A nanobody against a bacterial protein domain, swap by swap

The target is a bacterial protein known as large polyvalent protein-associated domain-containing protein, or possibly one domain of it. The binder is a 122-residue nanobody.

Target sequence: MLTFEKVLEVFGDYLQQDPLYEVITTSHGYTLMAWEPRRNDWYKARYMETPEILMDSLLDTYANFMEDQITDNERDLTEQETDEIKRQCDLLRAKCMSK

Starting nanobody: QVQLQESGGGLVQPGGSLRLSCAASGFTFPFYTMSWVRQAPGEGREWVSSITGGGGDPYYADSVKGRFTIARDNVKNTLYLLMDSLKSDDTAVYYCAKSDFYSGGGEDFDYWGQGTQVTVSS

The two are predicted to dock like this:
Amino acid sequence: MLTFEKVLEVFGDYLQQDPLYEVITTSHGYTLMAWEPRRNDWYKARYMETPEILMDSLLDTYANFMEDQITDNERDLTEQETDEIKRQCDLLRAKCMSK
Amino acid sequence: QVQLQESGGGLVQPGGSLRLSCAASGFTFPFYTMSWVRQAPGEGREWVSSITGGGGDPYYADSVKGRFTIARDNVKNTLYLLMDSLKSDDTAVYYCAKSDFYSGGGEDFDYWGQGTQVTVSS
């Protein structure tokens, strides 16, 4: 059974690196926060109802982060780079689902 | 240039099936949550289904679970909605929508298409 703690463990290193997203604890559970640098403010905050929703959200934000790191937002990914990011996402999902 | 174009709508009888398509361009399609949203006459927009980018996991509104299947083809940059066991309540304009991540449905979307009409009547 997937837990929020397992997801946060698996994505911990990524979350330390990505300045645009943060997971916080509230009285209602875990919330994913999205930052807008041009406004110097949060633009989206969404309650993560299940660990699966958090995992799927973080897979999306991770993929976008990796694209930004690779391309510096100045070019498109190559097919090989796209495939590599997808493979890394598959590995992160597998870590969440193991044991 | 984010572009989303829906197709495949039409008139069907109750109990019938339909497959909607959405052609996407102008962004790295595989990495974004894609959604179907519908709007019936005189109603607000209702979230129908999402499929995540990074993991490819599907999610459905309760009203369509077991009847609709969302899928994506990341090679062709195309989003699909296979609709089975259609009811009159499914009559609506169906929109393809793009989001940064999946957050449980009913979310603000960055972009959506022009929509395709689905009409279920006897």

Numbering is sequential along each chain, with no antibody scheme. The target's site combines helices, bearing acidic D56, D60 and E67 and nonpolar L59, A63 and I85, with strands bearing Y21, Y43, K44 and R46. The nanobody's CDR1 and CDR2 loops mainly meet the helices, while CDR3 reaches the strands.

All structures and outcomes here are computed predictions, untested by experiment. Each round alters the best design so far, called the reference, and is judged against it. Swaps are always in the binder.

1. How does Y to R at position 59 affect recognition? In CDR2, Y59 rests against target D56 and hydrogen-bonds to it. Result: predicted recognition suffers badly. The variant cannot be placed reliably. A positive charge near an acid sounds attractive, but perhaps cannot replace the ring's fit.

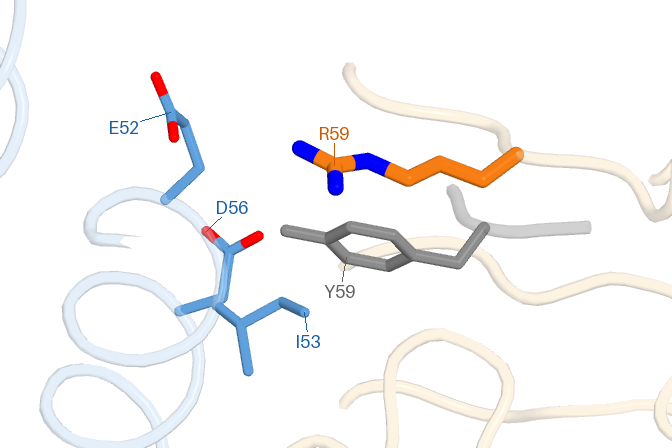
Y to R at position 59 near target I53 and D56, with the old side chain gray, the new one orange and target residues blue. Dashes in these pictures mark polar contacts in a single prediction; the description keeps to bonds found in a majority of the models.

2. What happens to binding with Y to M at position 32 and G to D at position 55? Y32 in CDR1 touches target N64, and G55 in CDR2 grazes target R93. Result: predicted binding decreases. M32 meets target D60 and N64, while D55 finds no steady partner. Losing either the ring or glycine's flexibility could be responsible.

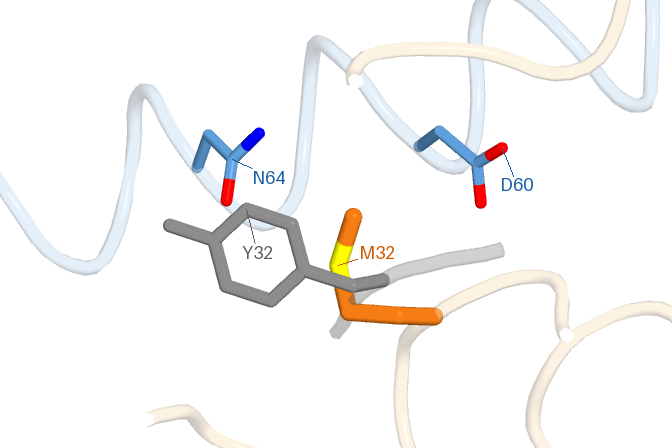
Y to M at position 32, near target D60 and N64.

3. Do F to W at position 31 and S to E at position 103 affect binding? F31 in CDR1 nestles among target A63, E67, L77, T82 and I85, and S103 in CDR3 touches target R46. Result: they seem to, as modelled binding weakens sharply. No dependable arrangement emerges, so contacts cannot explain the loss.

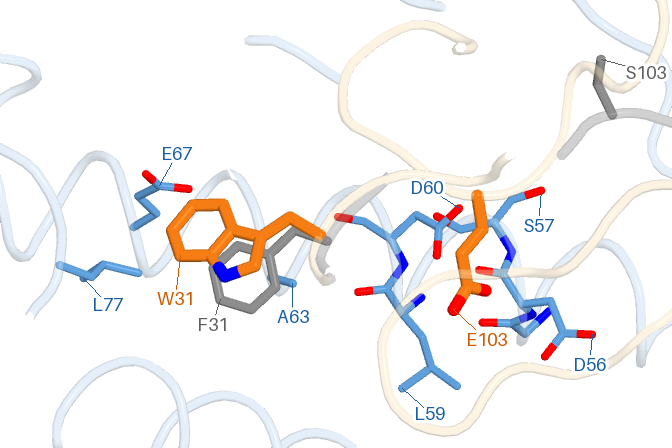
F to W at position 31 and S to E at position 103, overlaid on the reference pose near target D60, A63 and E67.

4. How favourable is binding with F to W at position 31 and S to I at position 103? The same contacts are at stake. Result: computed favourability goes far down, again without a reliable placement. Tryptophan is common to both variants and may be too bulky, though it is never tested alone.

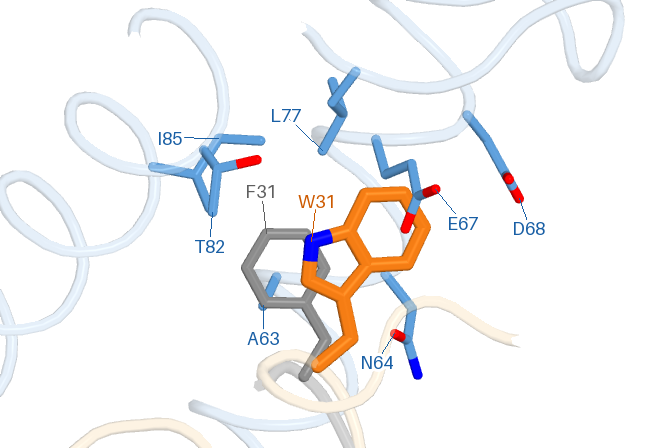
F to W at position 31, overlaid on the reference pose near target A63, L77 and I85.

5. What do G to S at position 55 and D to R at position 100 do to recognition? G55 skims target R93, and D100 in CDR3 hydrogen-bonds to target Y43. Result: recognition is predicted to suffer greatly. The binder's placement is uncertain, but arginine might be repelled by nearby target K44.

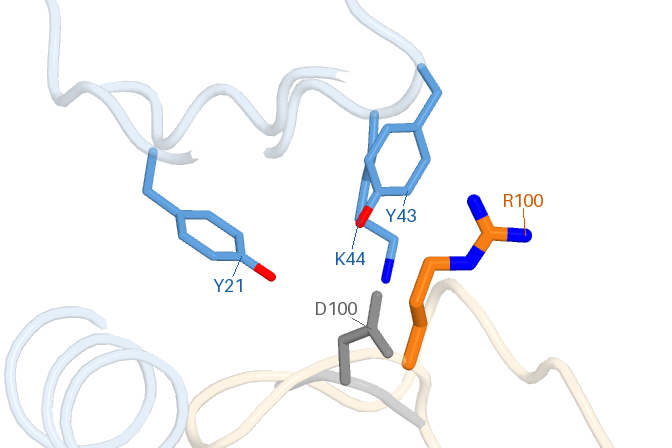
D to R at position 100, overlaid on the reference pose near target Y21, Y43 and K44.

6. What happens with Y to M at position 32 and G to V at position 54? Y32 touches target N64, and the backbone of G54 in CDR2 hydrogen-bonds to target D60. Result: predicted binding increases, and both swaps enter the reference. V54 keeps that bond and adds contact with target L59 and C89, while M32 only brushes the target. Valine's nonpolar contact is a plausible explanation, though the swaps are not separated.

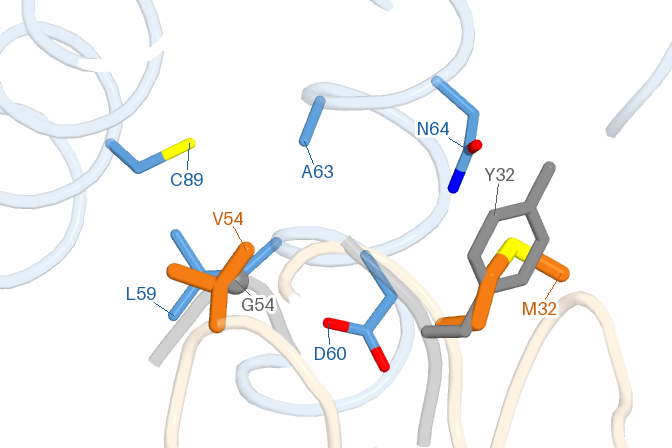
G to V at position 54 and Y to M at position 32, near target L59, N64 and C89.

7. Do T to Y at position 28 and Y to M at position 59 matter? T28 in CDR1 hydrogen-bonds to target E67, while Y59 bonds to target D56 and touches I53. Result: apparently so, as modelled binding weakens. Y28 leans on target T82, and M59 has no lasting contact. Both hydrogen bonds vanish, along with CDR2 backbone bonds to target D60, which may explain the decline.

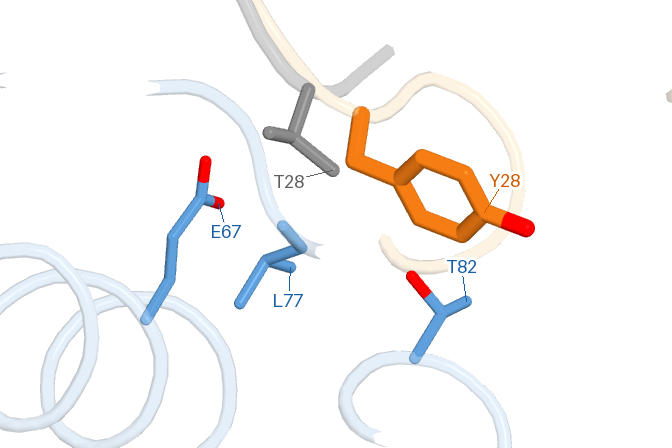
T to Y at position 28, near target E67, L77 and T82.

8. How is the favourability of binding affected by V to L at position 54? V54 sits against target L59 and C89, its backbone bonded to D60. Result: it drops steeply in the prediction. L54 touches target K86 and C89, giving up L59 and the backbone bond. The longer side chain probably overfills this spot.

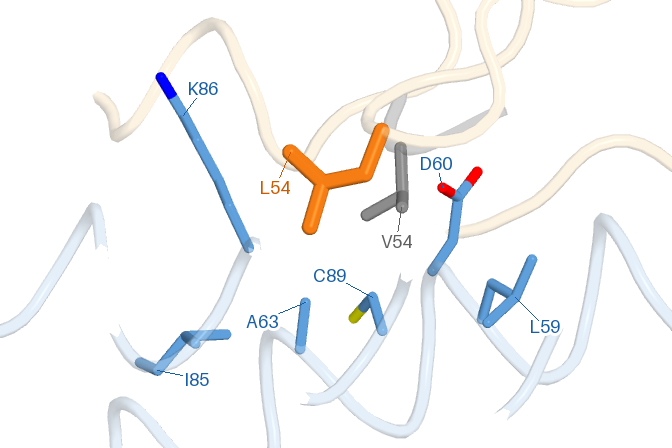
V to L at position 54, near target L59, K86 and C89.

9. How does T to W at position 28 affect recognition? T28 supplies a hydrogen bond to target E67. Result: predicted recognition suffers badly. W28 reaches target L77 and T82, but that bond disappears, as do binder backbone bonds to target N64 and D60. A large ring here may nudge the loops out of place.

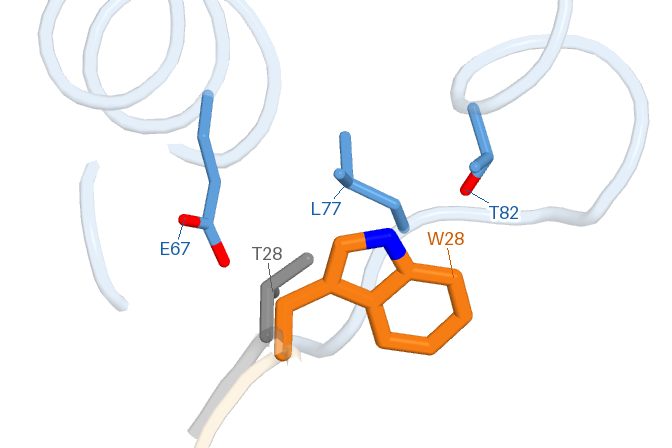
T to W at position 28, near target E67, L77 and T82.

10. What happens with M to Y at position 32 and D to T at position 57? M32 grazes target D60 and N64. D57 in CDR2 forms a salt bridge with target R93 but lies against negative D56. Result: predicted binding increases, and both swaps are carried forward. The restored Y32 hydrogen-bonds to target N64, and T57 to target D56. Relief from charge repulsion, the returning ring, or both may outweigh the lost bridge.

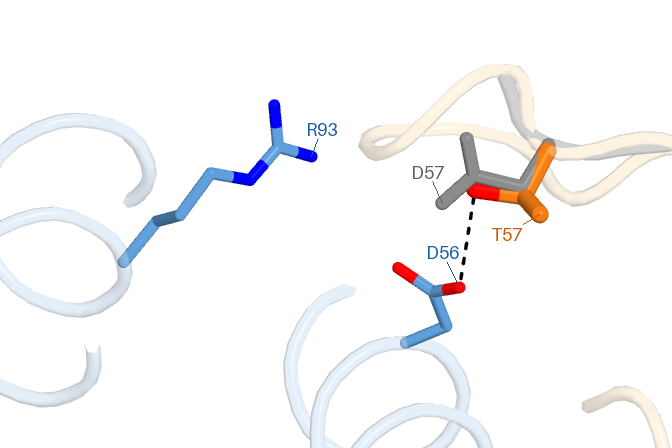
D to T at position 57, near target D56 and R93.

11. Do F to P at position 101 and S to D at position 103 affect binding? F101 in CDR3 lies between strands and helix, among target Y21, L32, K44, R46, S57 and T61. S103 hydrogen-bonds to target R46. Result: they seem to, with far weaker modelled binding. P101 touches only target D60 and T61. D103 gains a salt bridge to target K44, probably too little to offset the missing ring.

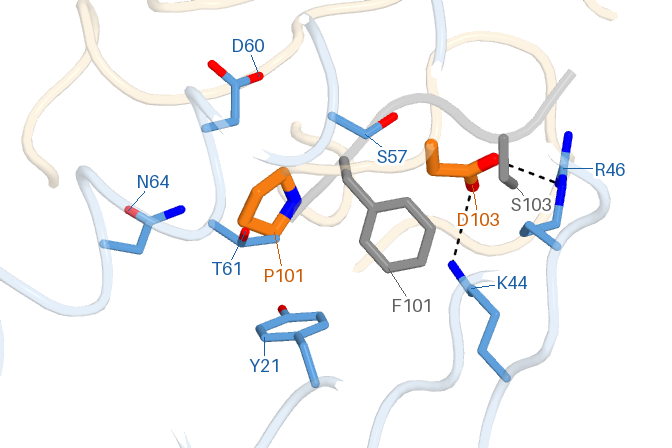
F to P at position 101 and S to D at position 103, near target K44, R46 and T61.

12. How favourable is binding after D to V at position 100 and F to Q at position 101? D100 hydrogen-bonds to target Y21 and Y43, and F101 fills the neighbouring pocket. Result: computed favourability plunges. V100 has no steady partner, Q101 just skims target Y21, and the binder shifts, suggesting that the original pair anchors it.

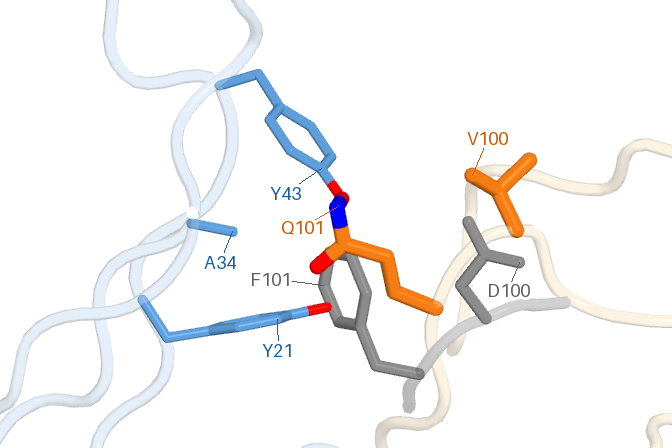
F to Q at position 101 and D to V at position 100, with the old binder overlaid on the new pose near target Y21, A34 and Y43.

13. What do D to F at position 100 and D to R at position 108 do to recognition? D100 bonds to target Y21 and Y43, while D108, also in CDR3, brushes target K44 and R46. Result: predicted recognition suffers greatly. F100 makes only glancing contacts, and R108 none that persist. Lost hydrogen bonds and a more positive loop facing basic strands may both contribute.

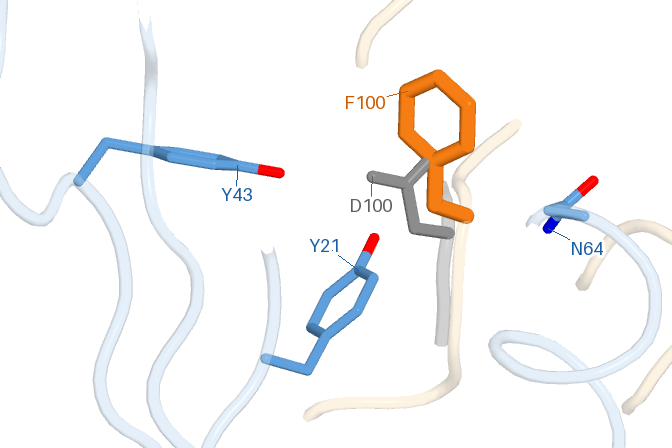
D to F at position 100, near target Y21, Y43 and N64.

14. What happens to binding with F to L at position 31? F31 currently touches target A63, T82 and I85. Result: predicted binding increases, making this the reference. L31 keeps those partners and adds target K86, while binder T28 settles against target L77 and T82. The smaller side chain may let CDR1 seat more closely, although some hydrogen bonds to target D60 and N64 are lost.

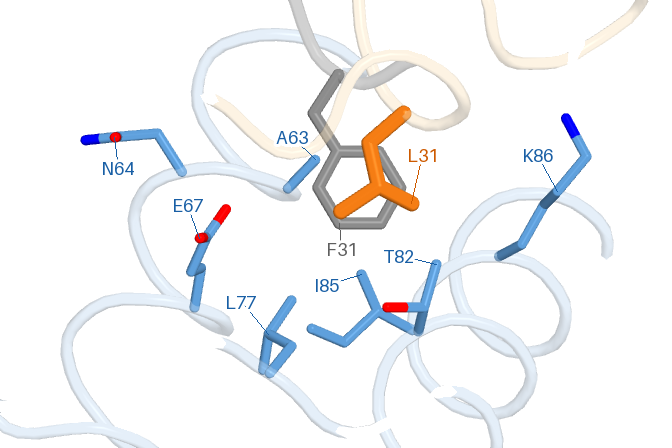
F to L at position 31, near target A63, T82, I85 and K86.

15. Do P to T at position 30 and T to K at position 52 matter? P30 in CDR1 grazes target K86, and T52 in CDR2 rests on target D56. Result: apparently so, as modelled binding weakens sharply. T30 hydrogen-bonds to target K86 and K52 forms a salt bridge with target D60, yet binder T28, L31 and T33 each lose a contact. The gains may come at the cost of CDR1's fit.

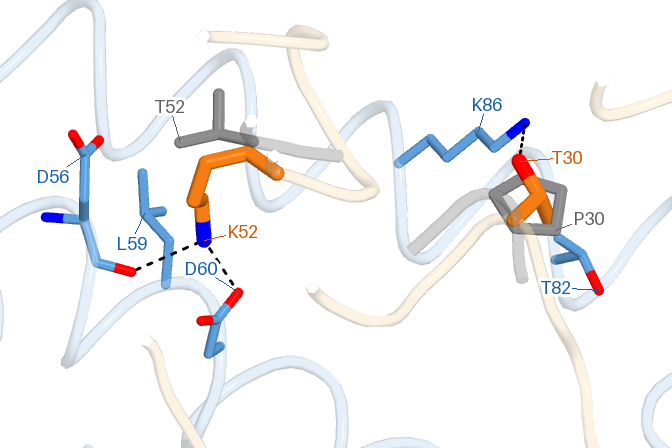
T to K at position 52 and P to T at position 30, near target D56, D60 and K86.

16. How is favourability affected by D to Y at position 108 and D to E at position 110? Both CDR3 residues engage target K44, D108 through its backbone and D110 through a salt bridge. Result: it is essentially unaffected in the prediction, and the reference stays. Both interactions survive, presumably because one needs only backbone and the other still has an acid.

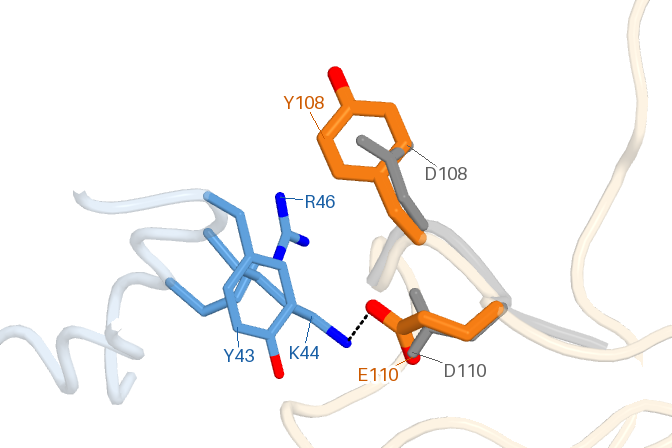
D to Y at position 108 and D to E at position 110, near target K44 and R46.

17. How do L to I at position 31 and T to D at position 57 affect recognition? L31 touches target A63, T82, I85 and K86, while T57 now only skims target R93. Result: predicted recognition suffers badly. I31 contacts just target A63 and E67, and D57 regains both its salt bridge and its like-charged neighbour. Altered branching, repulsion, or both could be at work.

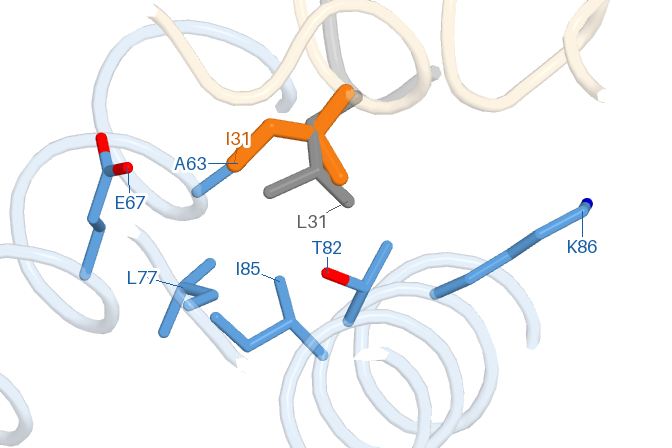
L to I at position 31, near target A63, E67 and I85.

18. What happens with F to H at position 101 and E to W at position 107? F101 occupies its pocket, and E107 in CDR3 brushes target R46. Result: predicted binding decreases greatly. W107 lies against target R46, but H101 loses touch with target Y21, R46 and T61. A smaller, more polar ring probably fills the pocket poorly, though tryptophan may share the blame.

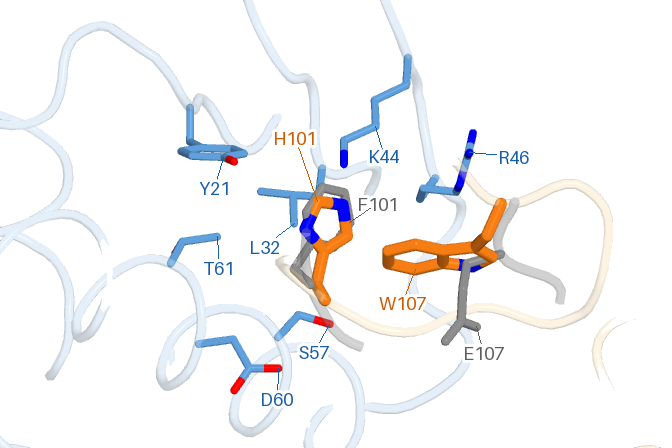
F to H at position 101 and E to W at position 107, near target Y21, L32 and R46.

The best design is that of round 14, predicted to bind far better than the start. It carries F to L at position 31, G to V at position 54 and D to T at position 57.

Final nanobody: QVQLQESGGGLVQPGGSLRLSCAASGFTFPLYTMSWVRQAPGEGREWVSSITGVGGTPYYADSVKGRFTIARDNVKNTLYLLMDSLKSDDTAVYYCAKSDFYSGGGEDFDYWGQGTQVTVSS

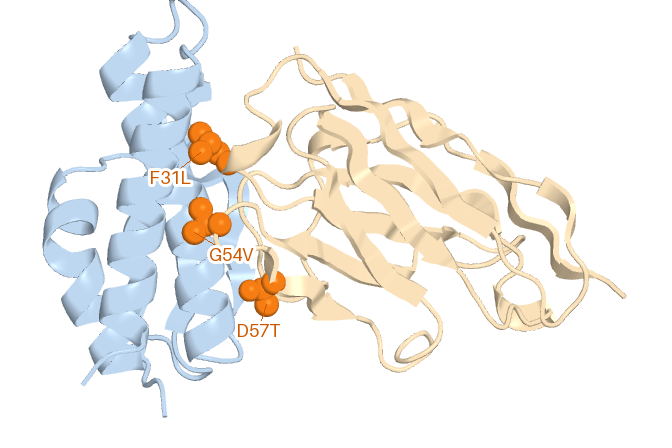
The final complex, with the target pale blue, the binder pale orange and side chains that differ from the start as orange spheres.

So what does this target want? Along its helices, the predictions favour modest nonpolar side chains: leucine at binder position 31 against target A63 and I85, and valine at 54 against target L59 and C89. Around them, they favour uncharged polar residues, with threonine at 28 and 57 and tyrosine at 32 and 59, while binder T33 holds target D60.

Toward the strands, the predictions favour keeping phenylalanine at binder position 101, aspartate at 100 for target Y43, and an acid at 110 for target K44. They argue against large rings at 28 and leucine at 54 and, less certainly because those swaps come paired, against tryptophan or isoleucine at 31 and an acid at 57. Every variant adding arginine or lysine is predicted to bind far worse, so the acidic helices alone are a poor reason to add positive charge.